# Changes to a minibinder against Franean1_6074

The target is the nucleotide-binding protein Franean1_6074 from Parafrankia sp.

Target sequence: MADPSFDIVSKVDTQEIDNAVNQTAKEIKTRFDFRDTGASAALSGESILLQANSEDRVKAVLDVLQEKFVKRGISLKSLEHGEPRQSGKEYKLTVTVQQGIADEKAKAIAKKIRADGPKGVQAQIQGDQLRVTGKKRDDLQRVIQLLKAEDFDVPLQFVNYR

Starting binder sequence: SRASEKARNMLEMQLEWYREAKKKGYKIDPEIEREFRETARELKRLLDAGDPDFEAMADRFSDAIVDLMRNVFANR

The predicted pose of the binder on its target:
């Protein structure tokens, strides 16, 4: 008889990302304040390249992208980017979309569970996710509440309850 | 349901974003803030009650968050 468990994951729907980028590109094509700015947004693998002819306009493209992410229920915590960079007459910004839980964040989550979680609960890092196992389902629910109260700078979903 | 779970996730996500914006001290137009807070409160109530009217409120909340984001971005 197996102990109760659940998985901690950070999944981002790639179709929704593509949809949000397409919506961004469509809006910047129709807005007058982007006319003649060379503004664009395009998905390339796990990255989104934003361009325009000024730093201000690249930041405006990023604002639109973030609005579309929010409208489509994609956590902004899944986005990682620096500042616009100049390349000739253009400004560019690479926005990286993170899938799964990065190793350093997984270690922080496991450490939090060990330090502040109920006794008898174990967290195991499994690739880009974690599995939490314990003797009591109530203890697992307490772990979920503990993790929801902490900001790990990564969107978390709690799935695969057994 | 799937629609209710999606709406609840959106609500939680946007409340967190809002709290962070407030912590950073961004100036928010009081009317925009009021609409965001009112639609968030009502959406939560409808979701907790299992009331199917949550879908219409989720649409209204969605508009409120876009207005809020635009207001915050303009004042950063």

All structures here, and all verdicts on whether a change helps, hurts or leaves binding alone, are computed rather than measured.

1. What does R76S do in the loop that ends the binder? It is expected to hurt, so the starting design is kept. R76 forms a salt bridge with the target's D63, whereas the serine variant cannot be placed reliably on the target. Serine is short and uncharged, and the loss of that charge pair is the likely cost.

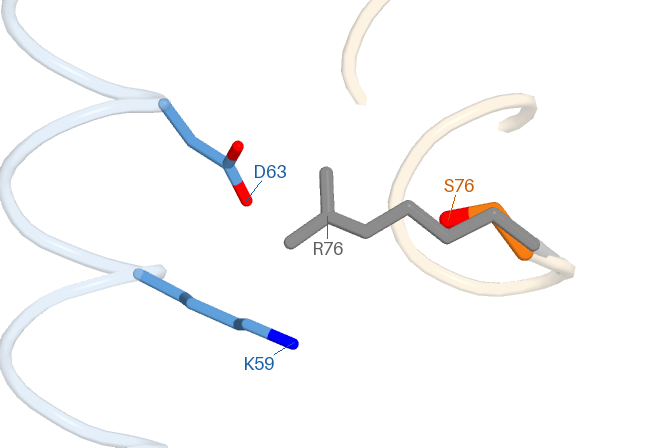
R76S overlaid on the earlier design's pose, with the old side chain in gray, the new one in orange and target residues K59 and D63 in blue. Only one of the repeated predictions is pictured each time, with dashes for its possible hydrogen bonds; the discussion ignores those that don't recur across predictions.

2. How does the binder fare with M69G, in its third helix? This change is expected to hurt and is dropped. M69 lies against Q66, E67 and V70 on a target helix, and with glycine the docking becomes uncertain. Glycine has no side chain to cover that surface and also tends to loosen helices, so either effect could be responsible.

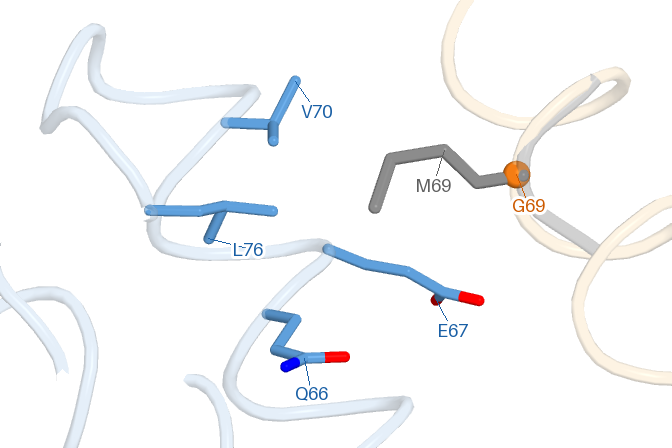
M69G overlaid on the earlier pose, beside target residues Q66, E67, V70 and L76.

3. What follows from D63Q, also in the binder's third helix? Binding is expected to stay about the same, and aspartate is retained. The binder's D63 pairs with the target's K71, a salt bridge that neutral glutamine cannot make. The bridge may be dispensable, but the variant's placement is too uncertain for contacts to explain the result.

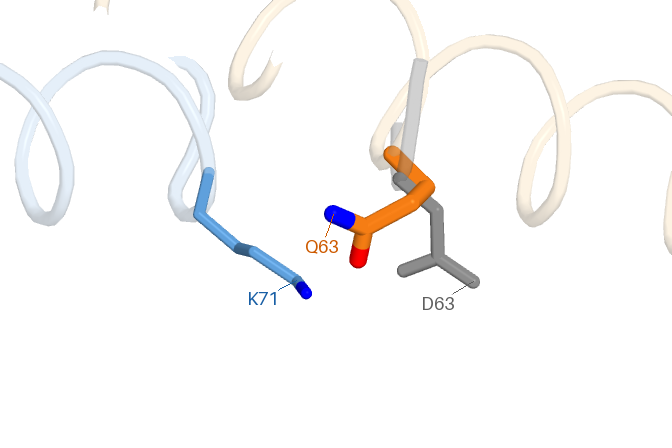
The binder's D63Q beside target residue K71.

4. Does S4E, early in the binder's first helix, make a difference? No real effect is expected, so serine stays. Neither side chain keeps a steady contact with the target, which probably explains why an added charge is tolerated here.

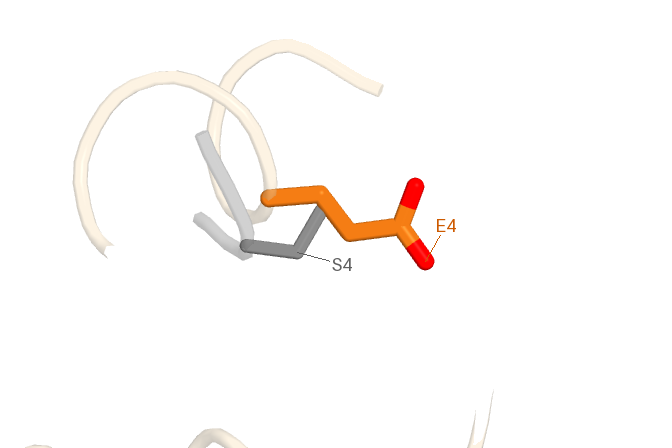
S4E, with no target residue near enough to be drawn.

5. What happens with M13N, further along the first helix? The change is expected to be neutral and is not adopted. M13 rests on the target loop formed by G73, I74 and S75, while asparagine touches only S75. Giving up the rest at no apparent cost suggests that methionine's bulk brings little net benefit.

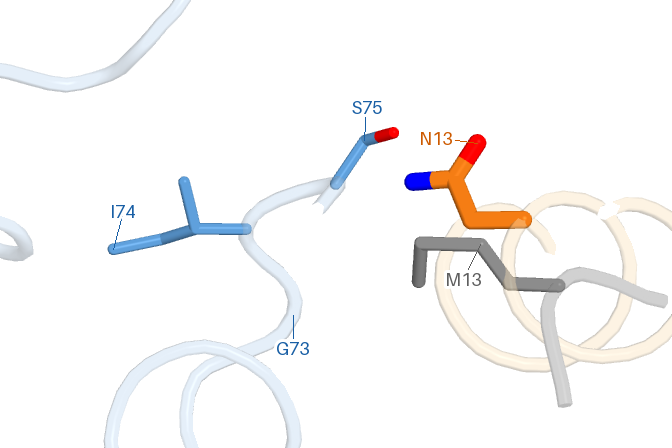
M13N beside target residues G73, I74 and S75.

6. How does M13A compare with the starting design? It is expected to help, and this variant becomes the best design so far. Of methionine's contacts, alanine keeps only the target's G73. Elsewhere, the binder's E16 gains a hydrogen bond to target S75 and its W17 settles against target L76, although its K6 comes near the like-charged target R72. A small, helix-favoring residue plausibly lets its neighbors sit better against the target.

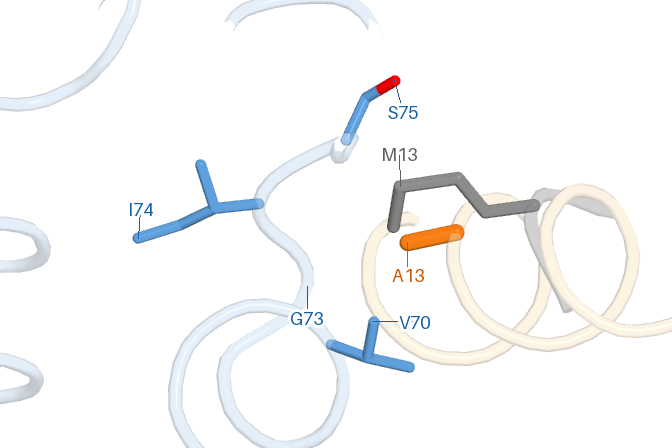
M13A beside target residues V70, G73, I74 and S75.

7. With A13 in place, what does Q14E do next door? It is expected to hurt badly, so the best design so far keeps glutamine. Q14 lies against the target's V70, and the glutamate variant has no dependable bound position. The two side chains are nearly the same size, which points to the charge: a carboxylate is costly to shield from water beside a nonpolar valine.

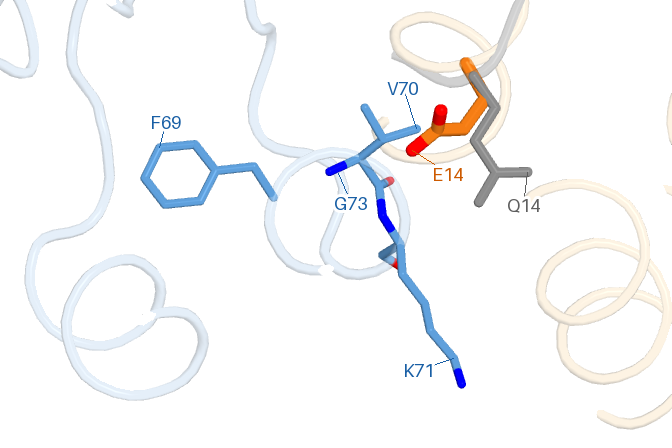
Q14E overlaid on the earlier pose, beside target residues F69, V70, K71 and G73.

8. What is the effect of N9S, in the first helix? It is expected neither to help nor to hurt, and is left out. Asparagine and serine both just graze the target's G73, so there seems to be little to lose. A salt bridge appears between the binder's K6 and the target's E16, without any evident benefit.

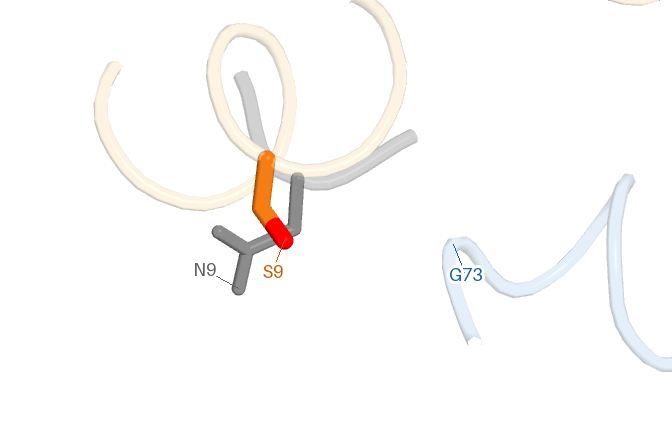
N9S beside target residue G73.

9. How does the binder respond to Q14D? Aspartate is expected to hurt and is set aside. Where glutamine sits against the target's V70, this variant yields no trustworthy arrangement to inspect. The penalty is smaller than with glutamate, but both acids fall behind, suggesting that this spot disfavors negative charge at either length.

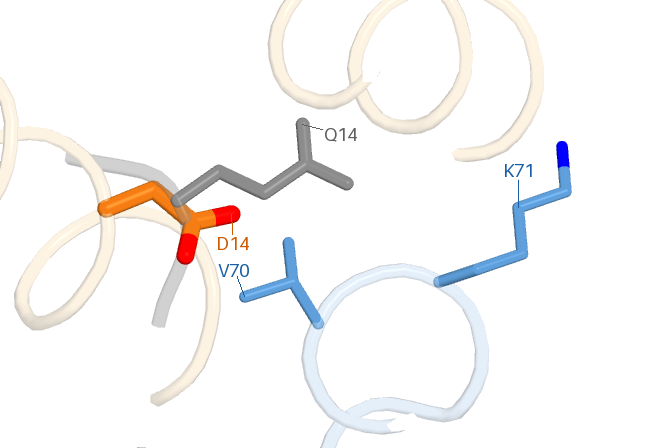
Q14D beside target residues V70 and K71.

10. What comes of F73K, near the end of the third helix? Little difference is expected, and phenylalanine remains. F73 leans on the target's D63. Lysine keeps that contact and adds both a salt bridge to D63 and a hydrogen bond to its backbone. These gains may only repay the cost of fixing a flexible, well-hydrated side chain in place.

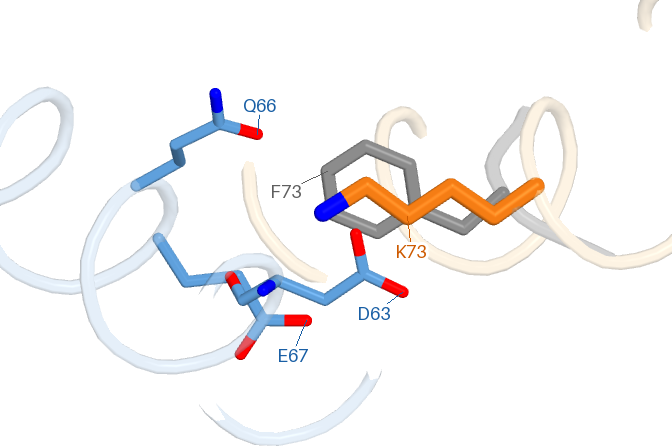
F73K beside target residues D63, Q66 and E67.

11. What if W17F swaps one aromatic residue for another in the first helix? The swap is expected to help, and it joins M13A in the best design so far. Tryptophan touches the target's V70 and L76, while phenylalanine touches only L76. The contacts alone do not explain the gain, though a smaller, wholly nonpolar ring may fit this hydrophobic patch more easily.

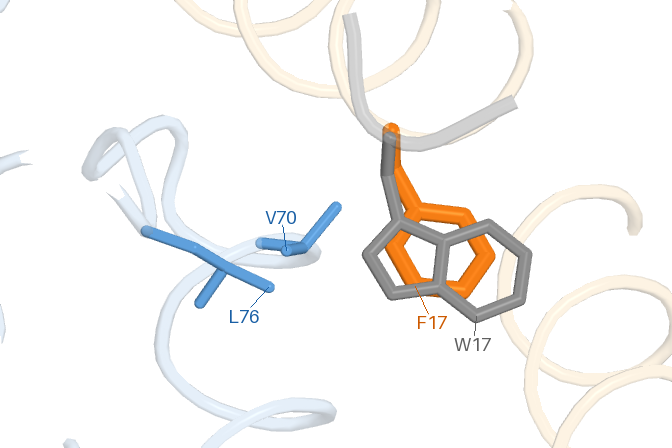
W17F beside target residues V70 and L76.

12. Where does M10H, in the same helix, leave the design? It is expected to hurt severely, so methionine stays. M10 rests against the target's G73, and with histidine no convincing complex emerges. Glycine leaves the target's backbone exposed, and a flexible, nonpolar chain may follow that surface better than a rigid, polar ring.

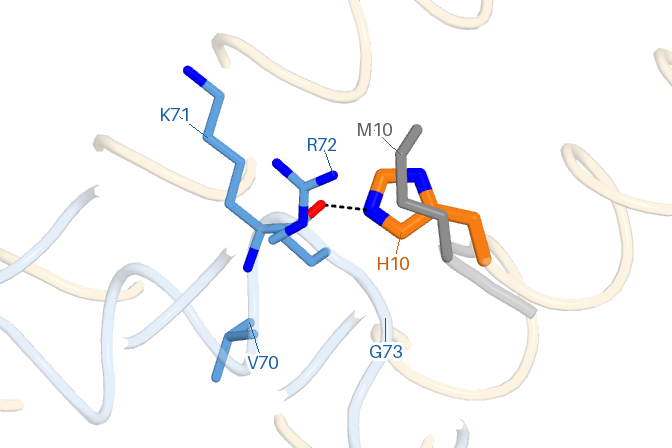
M10H beside target residues V70, K71, R72 and G73.

13. What does R70V do in the third helix? The change is expected to hurt a great deal and is discarded. The binder's R70 forms salt bridges with the target's E27 and E67, despite lying near the positive target R31. The valine variant cannot be docked with any certainty. Valine has neither the reach nor the charge to engage those glutamates, which likely accounts for the loss.

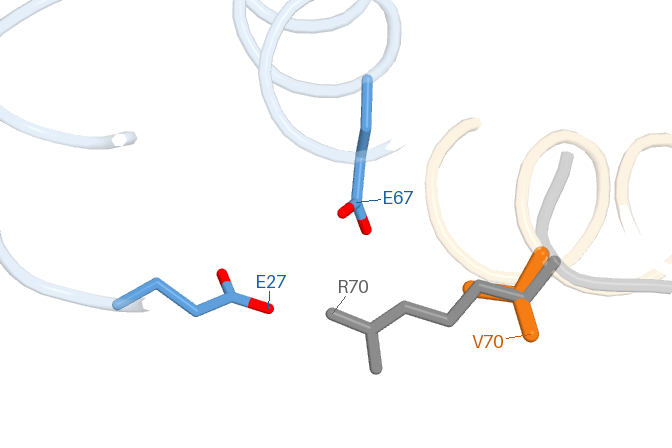
R70V overlaid on the earlier pose, beside target residues E27 and E67.

14. How does E16R, a charge reversal in the first helix, turn out? It is expected to hurt sharply, and glutamate is kept. The binder's E16 hydrogen-bonds to the target's S75 and lies along the target's K77, forming a salt bridge with it. With arginine the bound position is unresolved. The probable reason is that an attraction to K77 becomes a repulsion.

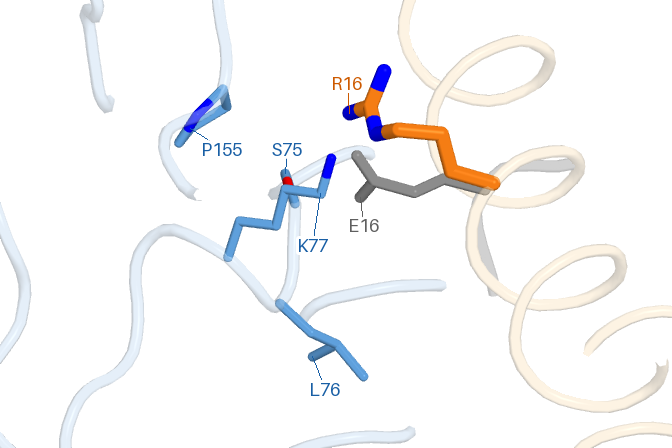
E16R overlaid on the earlier pose, beside target residues S75, L76, K77 and P155.

15. What happens when V66E puts a charge in the third helix? Predicted binding is essentially unchanged, so valine stays. V66 sits against the target's E67 and K71. Glutamate still touches K71 and forms a salt bridge with it, but also lies near the negative E67. The binder's M10 gains contact with target R72, its F17 with target V70, and its Q14 hydrogen-bonds to the backbone of target K71. Meanwhile, the binder's M69 leaves target Q66, and its R70 loses both the bridge to target E27 and the unfavorable approach to target R31. The gains and losses appear to cancel.

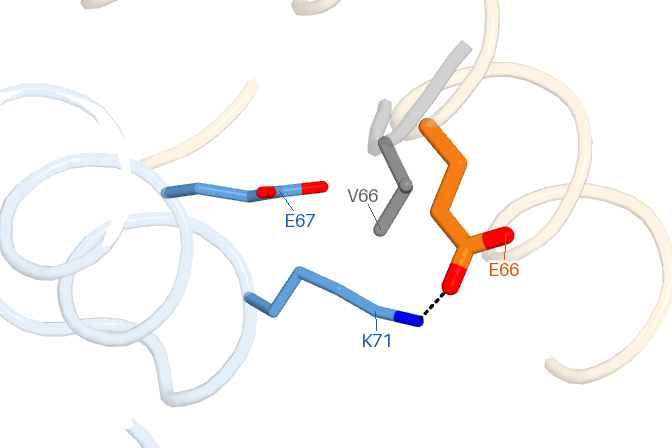
V66E beside target residues E67 and K71.

16. What does Q14A do in the first helix? It is expected to help greatly, and is carried forward with M13A and W17F. Glutamine presses on the target's V70 and hydrogen-bonds to its backbone, whereas alanine only brushes it. Around it, the binder's N9 now meets target G73, its M10 meets target K71, and its A13 meets target V70. Removing bulk seems to let the helix nestle in, which would outweigh the lost hydrogen bond. A tight site beside a backbone oxygen would also account for the poor showing of both acids.

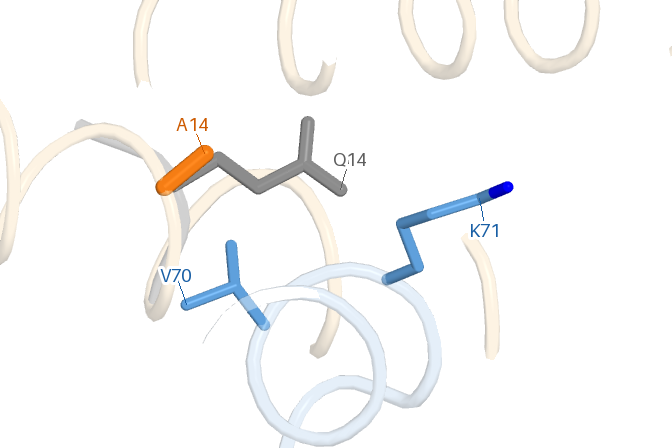
Q14A beside target residues V70 and K71.

17. How does V66Y, in the third helix, compare with the best design so far? It is expected to leave binding much as it is, and is not taken up. Valine touches the target's E67 and K71, while tyrosine touches only E67, and the binder's R70 loses its bridges to target E27 and E67. Given the cost of R70V, these contacts do not explain the even result, and they caution against crediting all of arginine's value to those bridges.

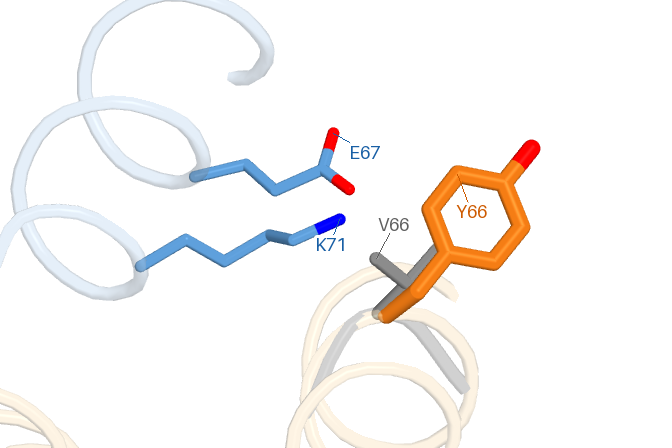
V66Y beside target residues E67 and K71.

The best design overall is the one from trial 16, carrying M13A, Q14A and W17F. It is predicted to bind far better than the starting design, and its interface is modelled with confidence.

Final binder sequence: SRASEKARNMLEAALEFYREAKKKGYKIDPEIEREFRETARELKRLLDAGDPDFEAMADRFSDAIVDLMRNVFANR

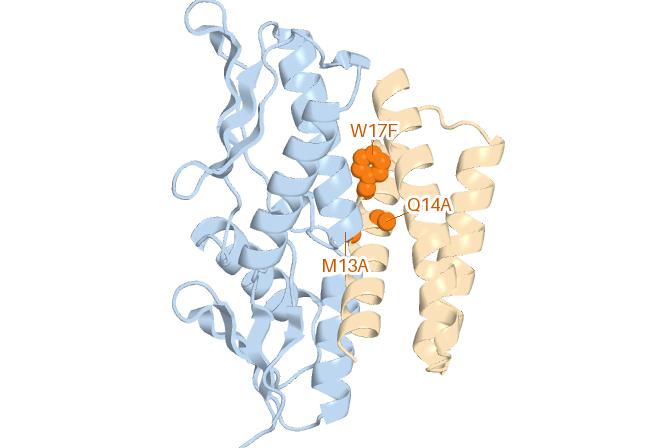
The final complex, with the target in pale blue, the binder in pale orange and the side chains from M13A, Q14A and W17F as orange spheres.

What does this target want from a binder? Along the binder's first helix, the predictions favor small side chains facing the target's V70 and G73, with alanine at both 13 and 14. Around these they favor methionine over histidine at 10, phenylalanine over tryptophan at 17 against target L76, and glutamate at 16 to meet target S75 and K77.

On the third helix and the tail, they favor nonpolar packing by the binder's M69 across target Q66, E67 and V70, arginine at 70 near target E27 and E67, and arginine at 76 opposite target D63. The binder's I65 also lies on target V70, but no trial tests it. Binder positions 66 and 73 touch the target yet accept quite different side chains, and the changes tried at 4, 9 and 63 make little predicted difference.

The predictions argue against an acid at binder position 14, a positive charge at 16, histidine at 10, glycine at 69, and short, neutral replacements for the arginines at 70 and 76. Added salt bridges bring no clear gain in these trials, and every change expected to help makes a side chain on the first helix smaller.